# A helical minibinder against a Paenibacillus lipase

Our target is a lipase from Paenibacillus, an enzyme that hydrolyzes the ester bonds of fats. The site we are looking at combines a hydrophobic patch, formed by a helix and neighboring loops, with charged side chains and exposed backbone.

The target sequence: MGRALRYIAFGDSLTVGTGDPTREGFTARYRGMAEAALGRSVVLRNAGTNGATSGELLQYLRNEGDLRRGLATSDIVTITAGGNDLIRSAMPYLKSRDTGVLKRSLRTFGGNLRQIVRYTQLPVPAGKSPLVILVGLYNPISMLPEAEFWIKRFNQQMERLQSRTVRYVDVYSAFKGAESRLISDDLFHPNAEGYKRIAECIAQSVPLTSLAGGGGH

Our starting binder, 69 residues long: MTLQEKIEKLRGIVREKLSDPEIVETLSELLDEVAEMPEEEGEIYHRLLKAIAISFVYRNHPDYDDALI

A model of the two together, with the target as the first chain:
Amino acid sequence: MGRALRYIAFGDSLTVGTGDPTREGFTARYRGMAEAALGRSVVLRNAGTNGATSGELLQYLRNEGDLRRGLATSDIVTITAGGNDLIRSAMPYLKSRDTGVLKRSLRTFGGNLRQIVRYTQLPVPAGKSPLVILVGLYNPISMLPEAEFWIKRFNQQMERLQSRTVRYVDVYSAFKGAESRLISDDLFHPNAEGYKRIAECIAQSVPLTSLAGGGGH
Amino acid sequence: MTLQEKIEKLRGIVREKLSDPEIVETLSELLDEVAEMPEEEGEIYHRLLKAIAISFVYRNHPDYDDALI
């Protein structure tokens, strides 16, 4: 059995596990799945922030050198962001009905996320870039026709950042049609089953072969 | 709960939990609009306004975990 792998979960309320009574969220569940898949210990640090926009998350990284260094030297990083950007922009949109508000939010999100991912790629002595997992958005209000368009655009910003070390995970498809089963009583955050489904999406979508080099099968 | 009861509950939370008077006023005005919608449409927009309010509540109270139900 090799050294313990380090997993840092960075992001908003979804990283915190808000809506899950156990607060395990997807992060603790995915940690266990990664341990099972690799046969190696995985140590989780949860760096989630309830209610954070991508701009607030980026500011945290600029101000917190230990977090920046931790992200760059970890083996696995998950990132959740964008839901608060989009939902907070919905308020001025509803008042003005100006889609320009949503377009600016999308552009700002894309730029902020690009910078956040860049911080995970900082060069470190003898280190490798972590496997970075960008967890897509789902639509908590599937009956609202405008939401699908904008959520898919936000997810496209994540998809565009993909590389050998940066992977996008679709959770939108898993939640569509299953909202009553997967979303908590606040009608916005996942419940425990929803978080389990997110962890399953990550485990099923992202191979860990780059981390399995010492162990094989 | 009826839609009108849901609207008034959310209006109370907005006034109690949010400190920015422009956000409180804007959300209250949007809730007035939702109250005048046909019930089916009103239920959808109430959910959207609830999600908006939750996001702002967490910005002001990042460790707040009371349900906004």
């Amino acid at each position: 059995m090799g050294r313990a792998l380090r997993y840092i979960a960075f992001g908003d309320s979804l990283t915190v596990g808000t809506g899950d009574p156990t607060r395990e969220g997807f992060t603790a569940r995915y940690r266990g799945m990664a341990e099972a898949a690799l046969g190696r210990s995985v140590v989780l640090r949860n760096a989630g922030t309830n209610g954070a926009t991508s701009g607030e998350l980026l500011q945290y990284l600029r101000n917190e050198g230990d977090l920046r260094r931790g992200l760059a030297t970890s083996d696995i990083v998950t990132i959740t962001a964008g839901g608060n950007d989009l939902i907070r922009s919905a308020m001025p949109y509803l008042k003005s009905r100006d889609t320009g508000v949503l377009k600016r939010s999308l552009r700002t999100f894309g730029g902020n996320l690009r910078q956040i991912v860049r911080y995970t790629q900082l060069p470190v002595p003898a280190g490798k870039s972590p496997l970075v997992i960008l967890v897509g958005l789902y639509n908590p209000i599937s009956m609202l026709p405008e939401a699908e368009f904008w959520i898919k655009r936000f997810n496209q910003q994540m998809e565009r950042l993909q590389s050998r070390t940066v992977r996008y995970v679709d959770v939108y498809s898993a939640f569509k049609g299953a909202e009553s089963r997967l979303i908590s009583d606040d009608l916005f955050h996942p419940n425990a089953e929803g978080y389990k489904r997110i962890a399953e999406c990550i485990a099923q979508s992202v191979p860990l072969t780059s981390l399995a080099g010492g162990g094989g099968h | 709960m009826t839609l009108q009861e849901k609207i008034e509950k959310l209006r109370g939370i907005v006034r109690e939990k949010l400190s920015d008077p422009e956000i409180v006023e804007t959300l209250s005005e949007l809730l007035d609009e939702v109250a005048e919608m046909p019930e089916e449409e009103g239920e959808i927009y109430h959910r959207l306004l609830k999600a908006i309010a939750i996001s702002f509540v967490y910005r002001n109270h990042p460790d707040y975990d009371d349900a906004l139900i």

Every structure and binding effect here is inferred by computation rather than observed.

The binder's second helix rests against the target's Met91, Leu94 and Lys95, while its third runs across the site, from the target's Leu144 past Ile87 and Phe188 to Asn50. Each round makes two replacements in the running best, and we carry them forward only if the prediction improves.

## Round 1: S55M and P62Q

Where S55M and P62Q are made, predicted affinity slips. The binder's Ser55 hydrogen-bonds to the target's Asn84 and Arg88, and methionine offers only packing in exchange. Gln62 still touches the target's Asn50, but without proline's backbone hydrogen bond. Either polar loss could explain the decline.

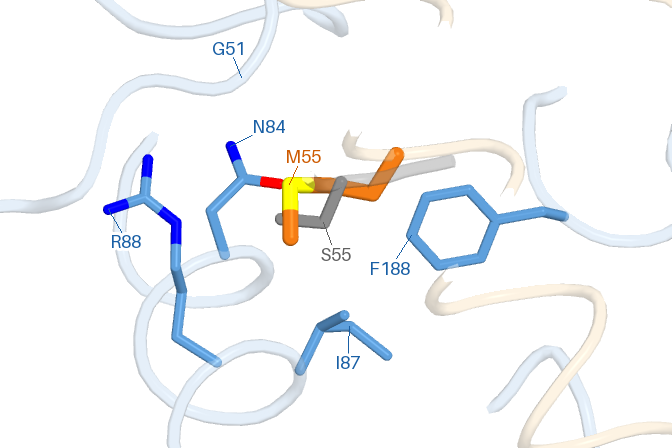
S55M beside the target's Asn84, Ile87 and Arg88, with the old side chain gray, the new one orange and target residues blue. These views use one predicted model apiece and draw its polar contacts as dashes; the description keeps to bonds found in a majority of the models.

## Round 2: A51Q and R59A

The A51Q, R59A variant shows better predicted binding. Gln51 keeps alanine's contacts with the target's Ile87 and Phe188, and reaches far enough to hydrogen-bond to the backbone of Pro140 and Leu187. Ala59 removes a positive charge beside the target's Arg88, probably easing repulsion. Either could help, and both enter the running best.

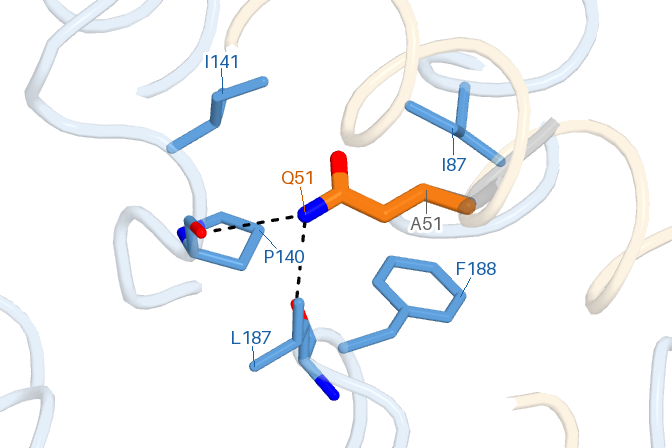
A51Q among the target's Ile87, Pro140, Leu187 and Phe188.

## Round 3: E33N and I52L

Note that E33N with I52L is expected to weaken the complex greatly. Beforehand, the binder's Glu33 only grazes the target's Lys95, whereas Ile52 nestles against the target's Ile87, Ala90 and Met91. Leucine branches differently and may fit poorly, but the variant cannot be placed reliably, so that remains a guess.

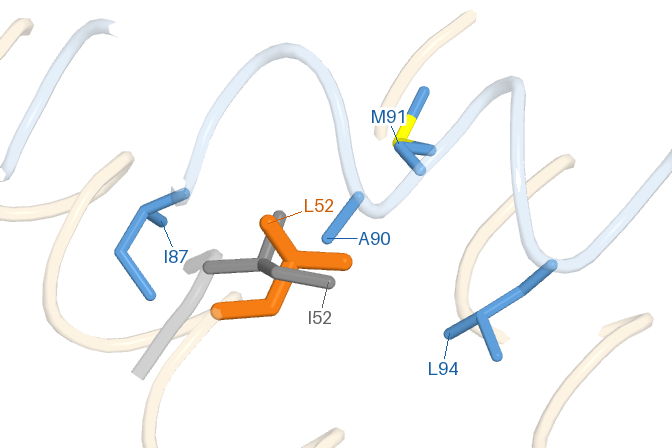
I52L near the target's Ile87, Ala90 and Met91.

## Round 4: Y45E and F56D

With Y45E and F56D, modelled binding weakens sharply. The binder's Tyr45 covers the target's Leu94 and Leu144, and its Phe56 lies against the target's Arg88 and Met91. Glutamate hardly reaches the lipase and aspartate makes no lasting contact, so these acids probably leave hydrophobic surface uncovered.

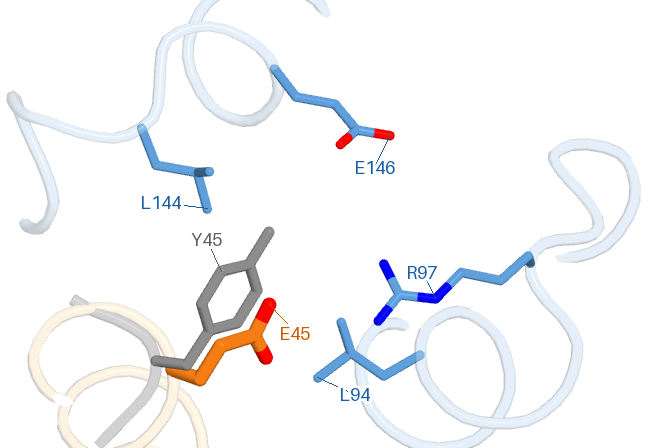
Y45E with the target's Leu94, Arg97 and Leu144.

## Round 5: L30M and Q51A

Where L30M and Q51A are made, computed affinity falls. Met30 adds contact with the target's Met91, but returning to Ala51 gives up the hydrogen bonds to the target's Pro140 and Leu187. This suggests that glutamine matters, although we cannot separate the two replacements.

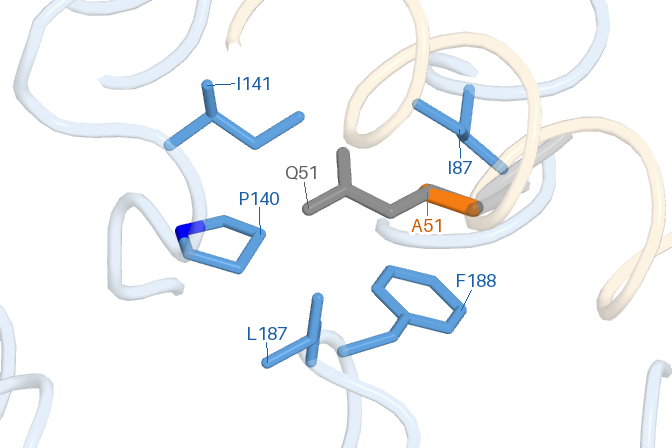
Q51A beside the target's Pro140, Leu187 and Phe188.

## Round 6: L30F and R47E

The L30F, R47E variant shows far poorer predicted binding. In the running best, Leu30 meets the target's Leu94 and Lys95, and Arg47 stretches along the target's Ile141, Met143 and Leu187. A bulky ring or a reversed charge might disrupt these fits, but we have no dependable structure to check.

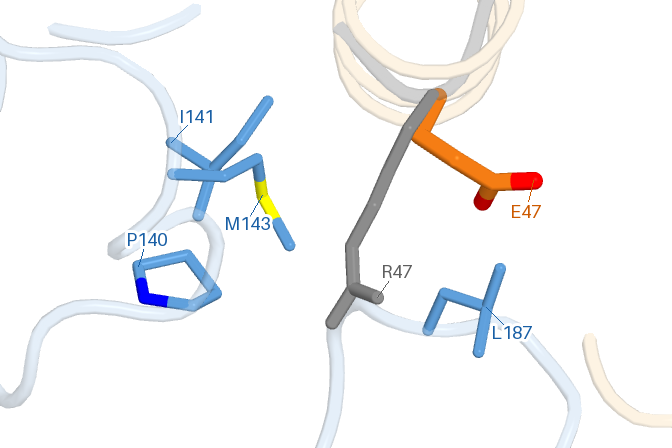
R47E, overlaid on the earlier design's pose, near the target's Ile141, Met143 and Leu187.

## Round 7: L27M and R47Y

We expect L27M with R47Y to weaken the complex substantially. Met27 retains contact with the target's Met91. Tyr47 hydrogen-bonds to the target's Leu187 backbone but leaves Met143, and the binder's Leu30, Tyr45 and Leu48 each lose some packing. Perhaps a rigid ring unsettles neighbors that flexible arginine accommodates.

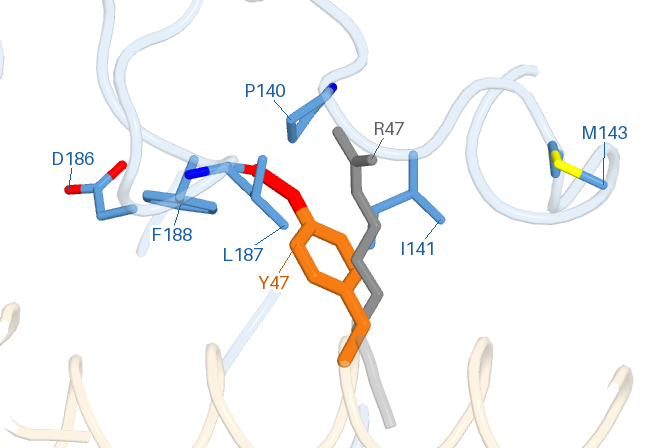
R47Y alongside the target's Ile141, Met143 and Leu187.

## Round 8: Y58L and D66S

With Y58L and D66S, predicted binding improves. Leu58 stays against the target's Asn50 while giving up Thr18 and His189. The binder's Asp66 has no stable partner, but Ser66 hydrogen-bonds to the target's Asp186, which plausibly prefers a hydroxyl to another acid. The binder's Arg47 also gains a hydrogen bond to the target's Leu187 backbone. We carry both replacements forward without knowing their separate shares.

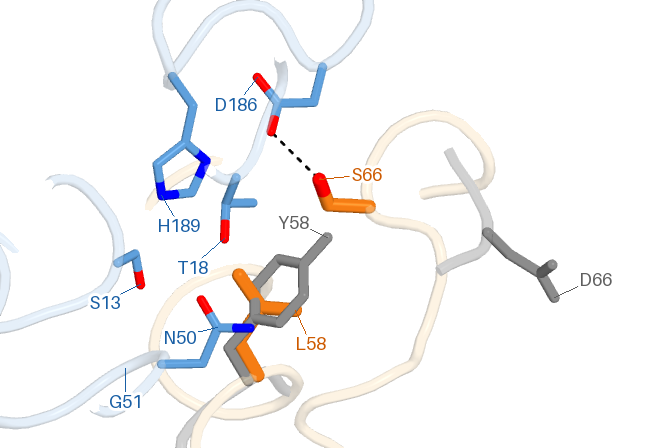
Y58L and D66S with the target's Thr18, Asn50, Asp186 and His189.

## Round 9: L30W and Q51W

Where L30W and Q51W are made, modelled affinity drops steeply. Both tryptophans find extra packing, but Trp51 lacks glutamine's hydrogen bond to the target's Pro140, and the binder's Glu29 loses its salt bridge to the target's Lys95. The added bulk may be shifting the helices.

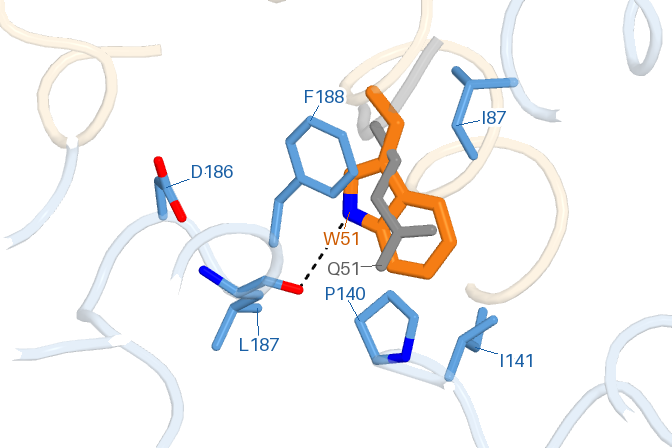
Q51W among the target's Ile87, Pro140, Leu187 and Phe188.

## Round 10: L30W and K50Y

The L30W, K50Y variant shows much poorer computed binding. Here Trp30 keeps the target's Leu94 but loses Lys95. Tyr50 stays beside the target's Asp186 but loses Leu187, and it lacks the positive charge that probably suits lysine to this acidic loop.

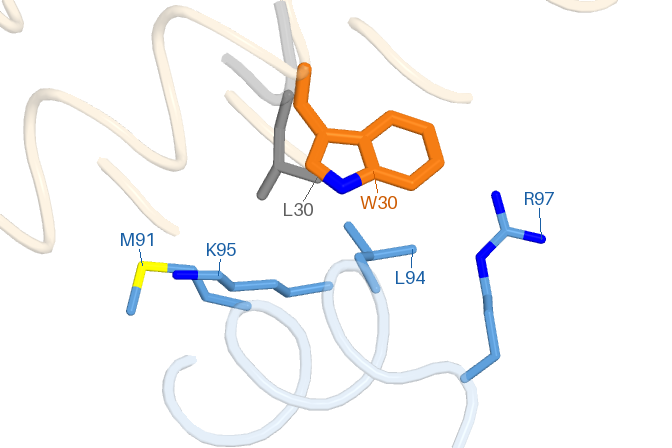
L30W near the target's Met91, Leu94 and Lys95.

## Round 11: E33R and I52W

Note that E33R with I52W is expected to weaken the complex. Binder position 33 remains peripheral. Trp52 trades the target's Ala90 for Arg88, hydrogen-bonding to its backbone. Meanwhile, the binder's Ile23 and Leu27 leave the target's Met91, and the Glu29 salt bridge breaks, suggesting that the large ring displaces the second helix.

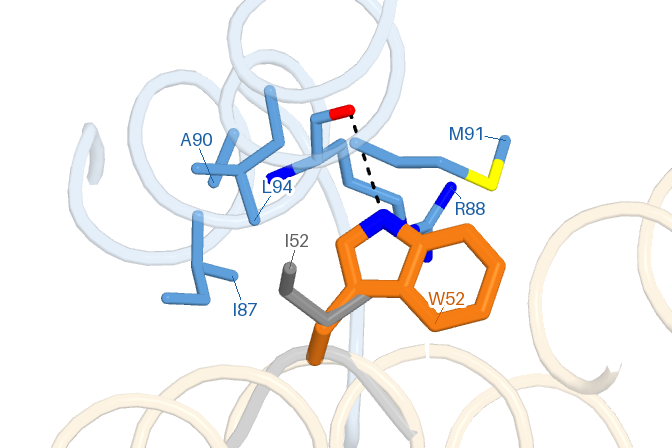
I52W beside the target's Ile87, Arg88, Ala90 and Met91.

## Round 12: S55Y and A59T

With S55Y and A59T, predicted binding weakens severely. Tyr55 keeps a hydrogen bond to the target's Asn84 but loses those to Arg88, and Thr59 only brushes the target's Gly51, where alanine sits closely. The binder's Ile44 and Tyr45 also lose contacts, as though larger side chains were tilting the helix.

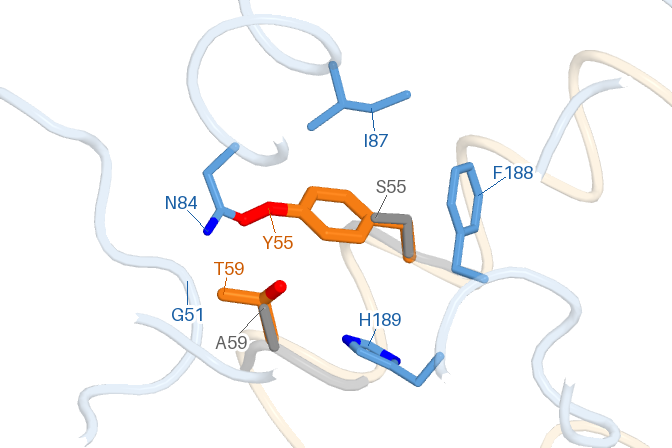
S55Y and A59T near the target's Gly51, Asn84 and Phe188, with the old binder overlaid on the new pose.

## Round 13: F56Y and A67S

Where F56Y and A67S are made, computed affinity is roughly preserved. Tyr56 lies against the target's Arg88 and Met91 as phenylalanine does, presumably because the ring is what counts. Ser67, like alanine, merely skims the target's Asp185 and Asp186. Neither replacement is kept.

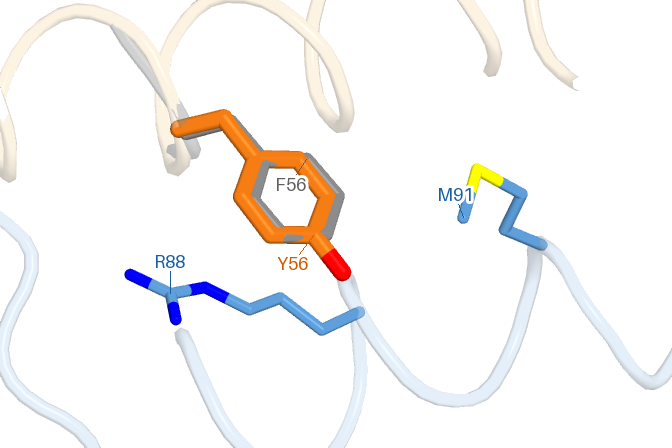
F56Y with the target's Arg88 and Met91.

## Round 14: L30Q and R47W

The L30Q, R47W variant shows far poorer modelled binding. Polar Gln30 lets go of the target's Leu94 and Lys95, and the binder's Ile23, Thr26 and Glu29 lose contacts too. Trp47 gains packing against the target's Phe188, but gives up Met143 and the hydrogen bond to Pro140. Both helices may be paying a price.

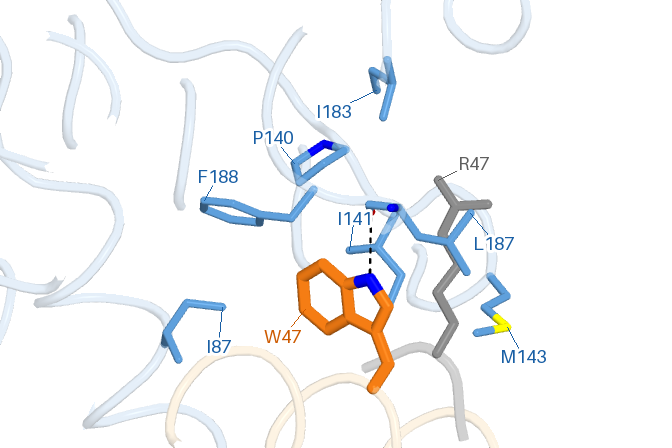
R47W among the target's Pro140, Met143, Leu187 and Phe188.

## Round 15: T26V and P38D

We expect T26V with P38D to leave the complex about as stable as before. Valine resembles threonine in shape and meets the same target residues, Met91 and Lys95, so the hydroxyl seems dispensable. Binder position 38 has no persistent contact either way. The running best stands.

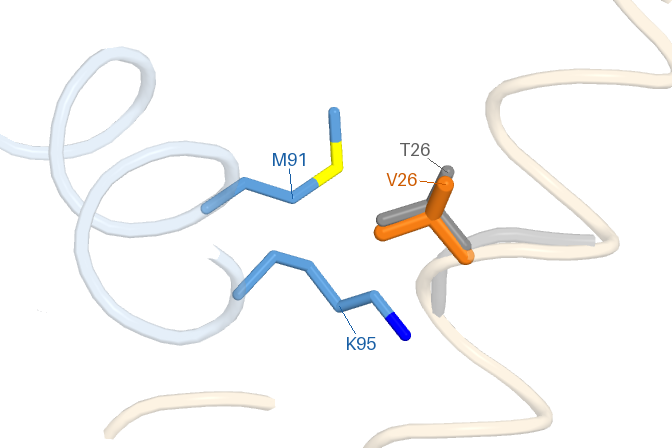
T26V beside the target's Met91 and Lys95.

## Round 16: R47V and Q51L

With R47V and Q51L, predicted binding weakens greatly. The binder's Arg47 and Gln51 both hydrogen-bond to the backbone of the target's Pro140 and Leu187, which valine and leucine side chains cannot do. That is a plausible cause, though the variant's position on the lipase is uncertain.

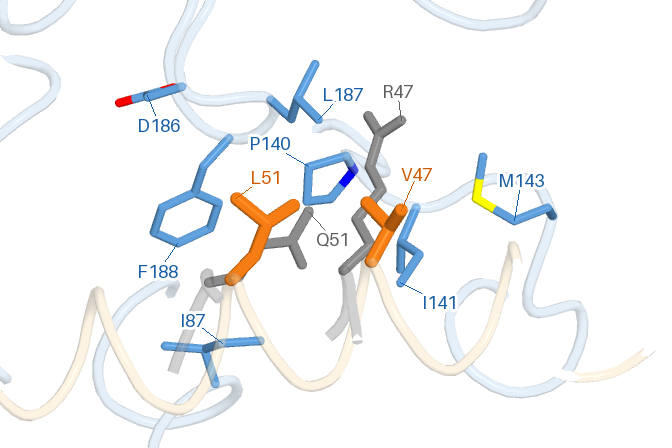
R47V and Q51L, overlaid on the earlier design's pose, near the target's Pro140, Ile141 and Leu187.

## What this target wants from a binder

Our best design comes from round 8. It carries A51Q, Y58L, R59A and D66S, and is predicted to bind far better than the start.

Its sequence: MTLQEKIEKLRGIVREKLSDPEIVETLSELLDEVAEMPEEEGEIYHRLLKQIAISFVLANHPDYDSALI

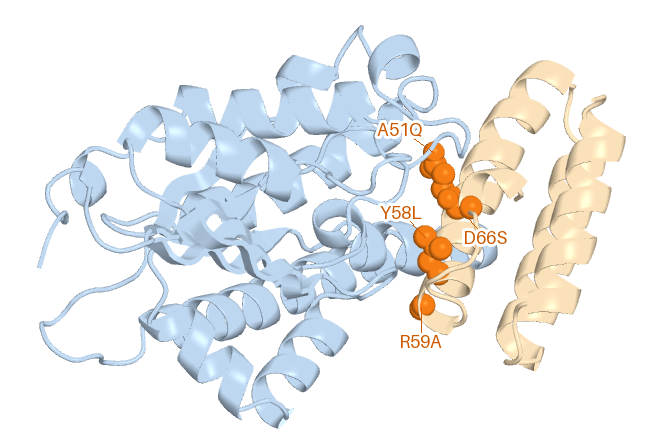
The whole final complex, with the target pale blue, the binder pale orange and side chains that differ from the start as orange spheres.

The predictions favor a closely fitted hydrophobic core: the binder's Leu30, Tyr45, Ile52 and an aromatic ring at 56, set against the target helix from Ile87 to Lys95. They also favor long, flexible hydrogen-bond donors at binder positions 47 and 51, arginine and glutamine, which reach the target's backbone at Pro140 and Leu187.

Around that core, the preferred binder has a small polar Ser55 beside the target's Asn84 and Arg88, a small neutral residue at 59, Lys50 and Ser66 facing the target's Asp186, and Glu29 paired with the target's Lys95. Binder positions 26, 38 and 67 appear to tolerate the replacements tried.

Because the replacements come in pairs, each preference is an inference. Taken together, the predictions advise against like charges facing each other, acids on the hydrophobic patch, and bulky rings that gain contacts locally while loosening the rest of the interface.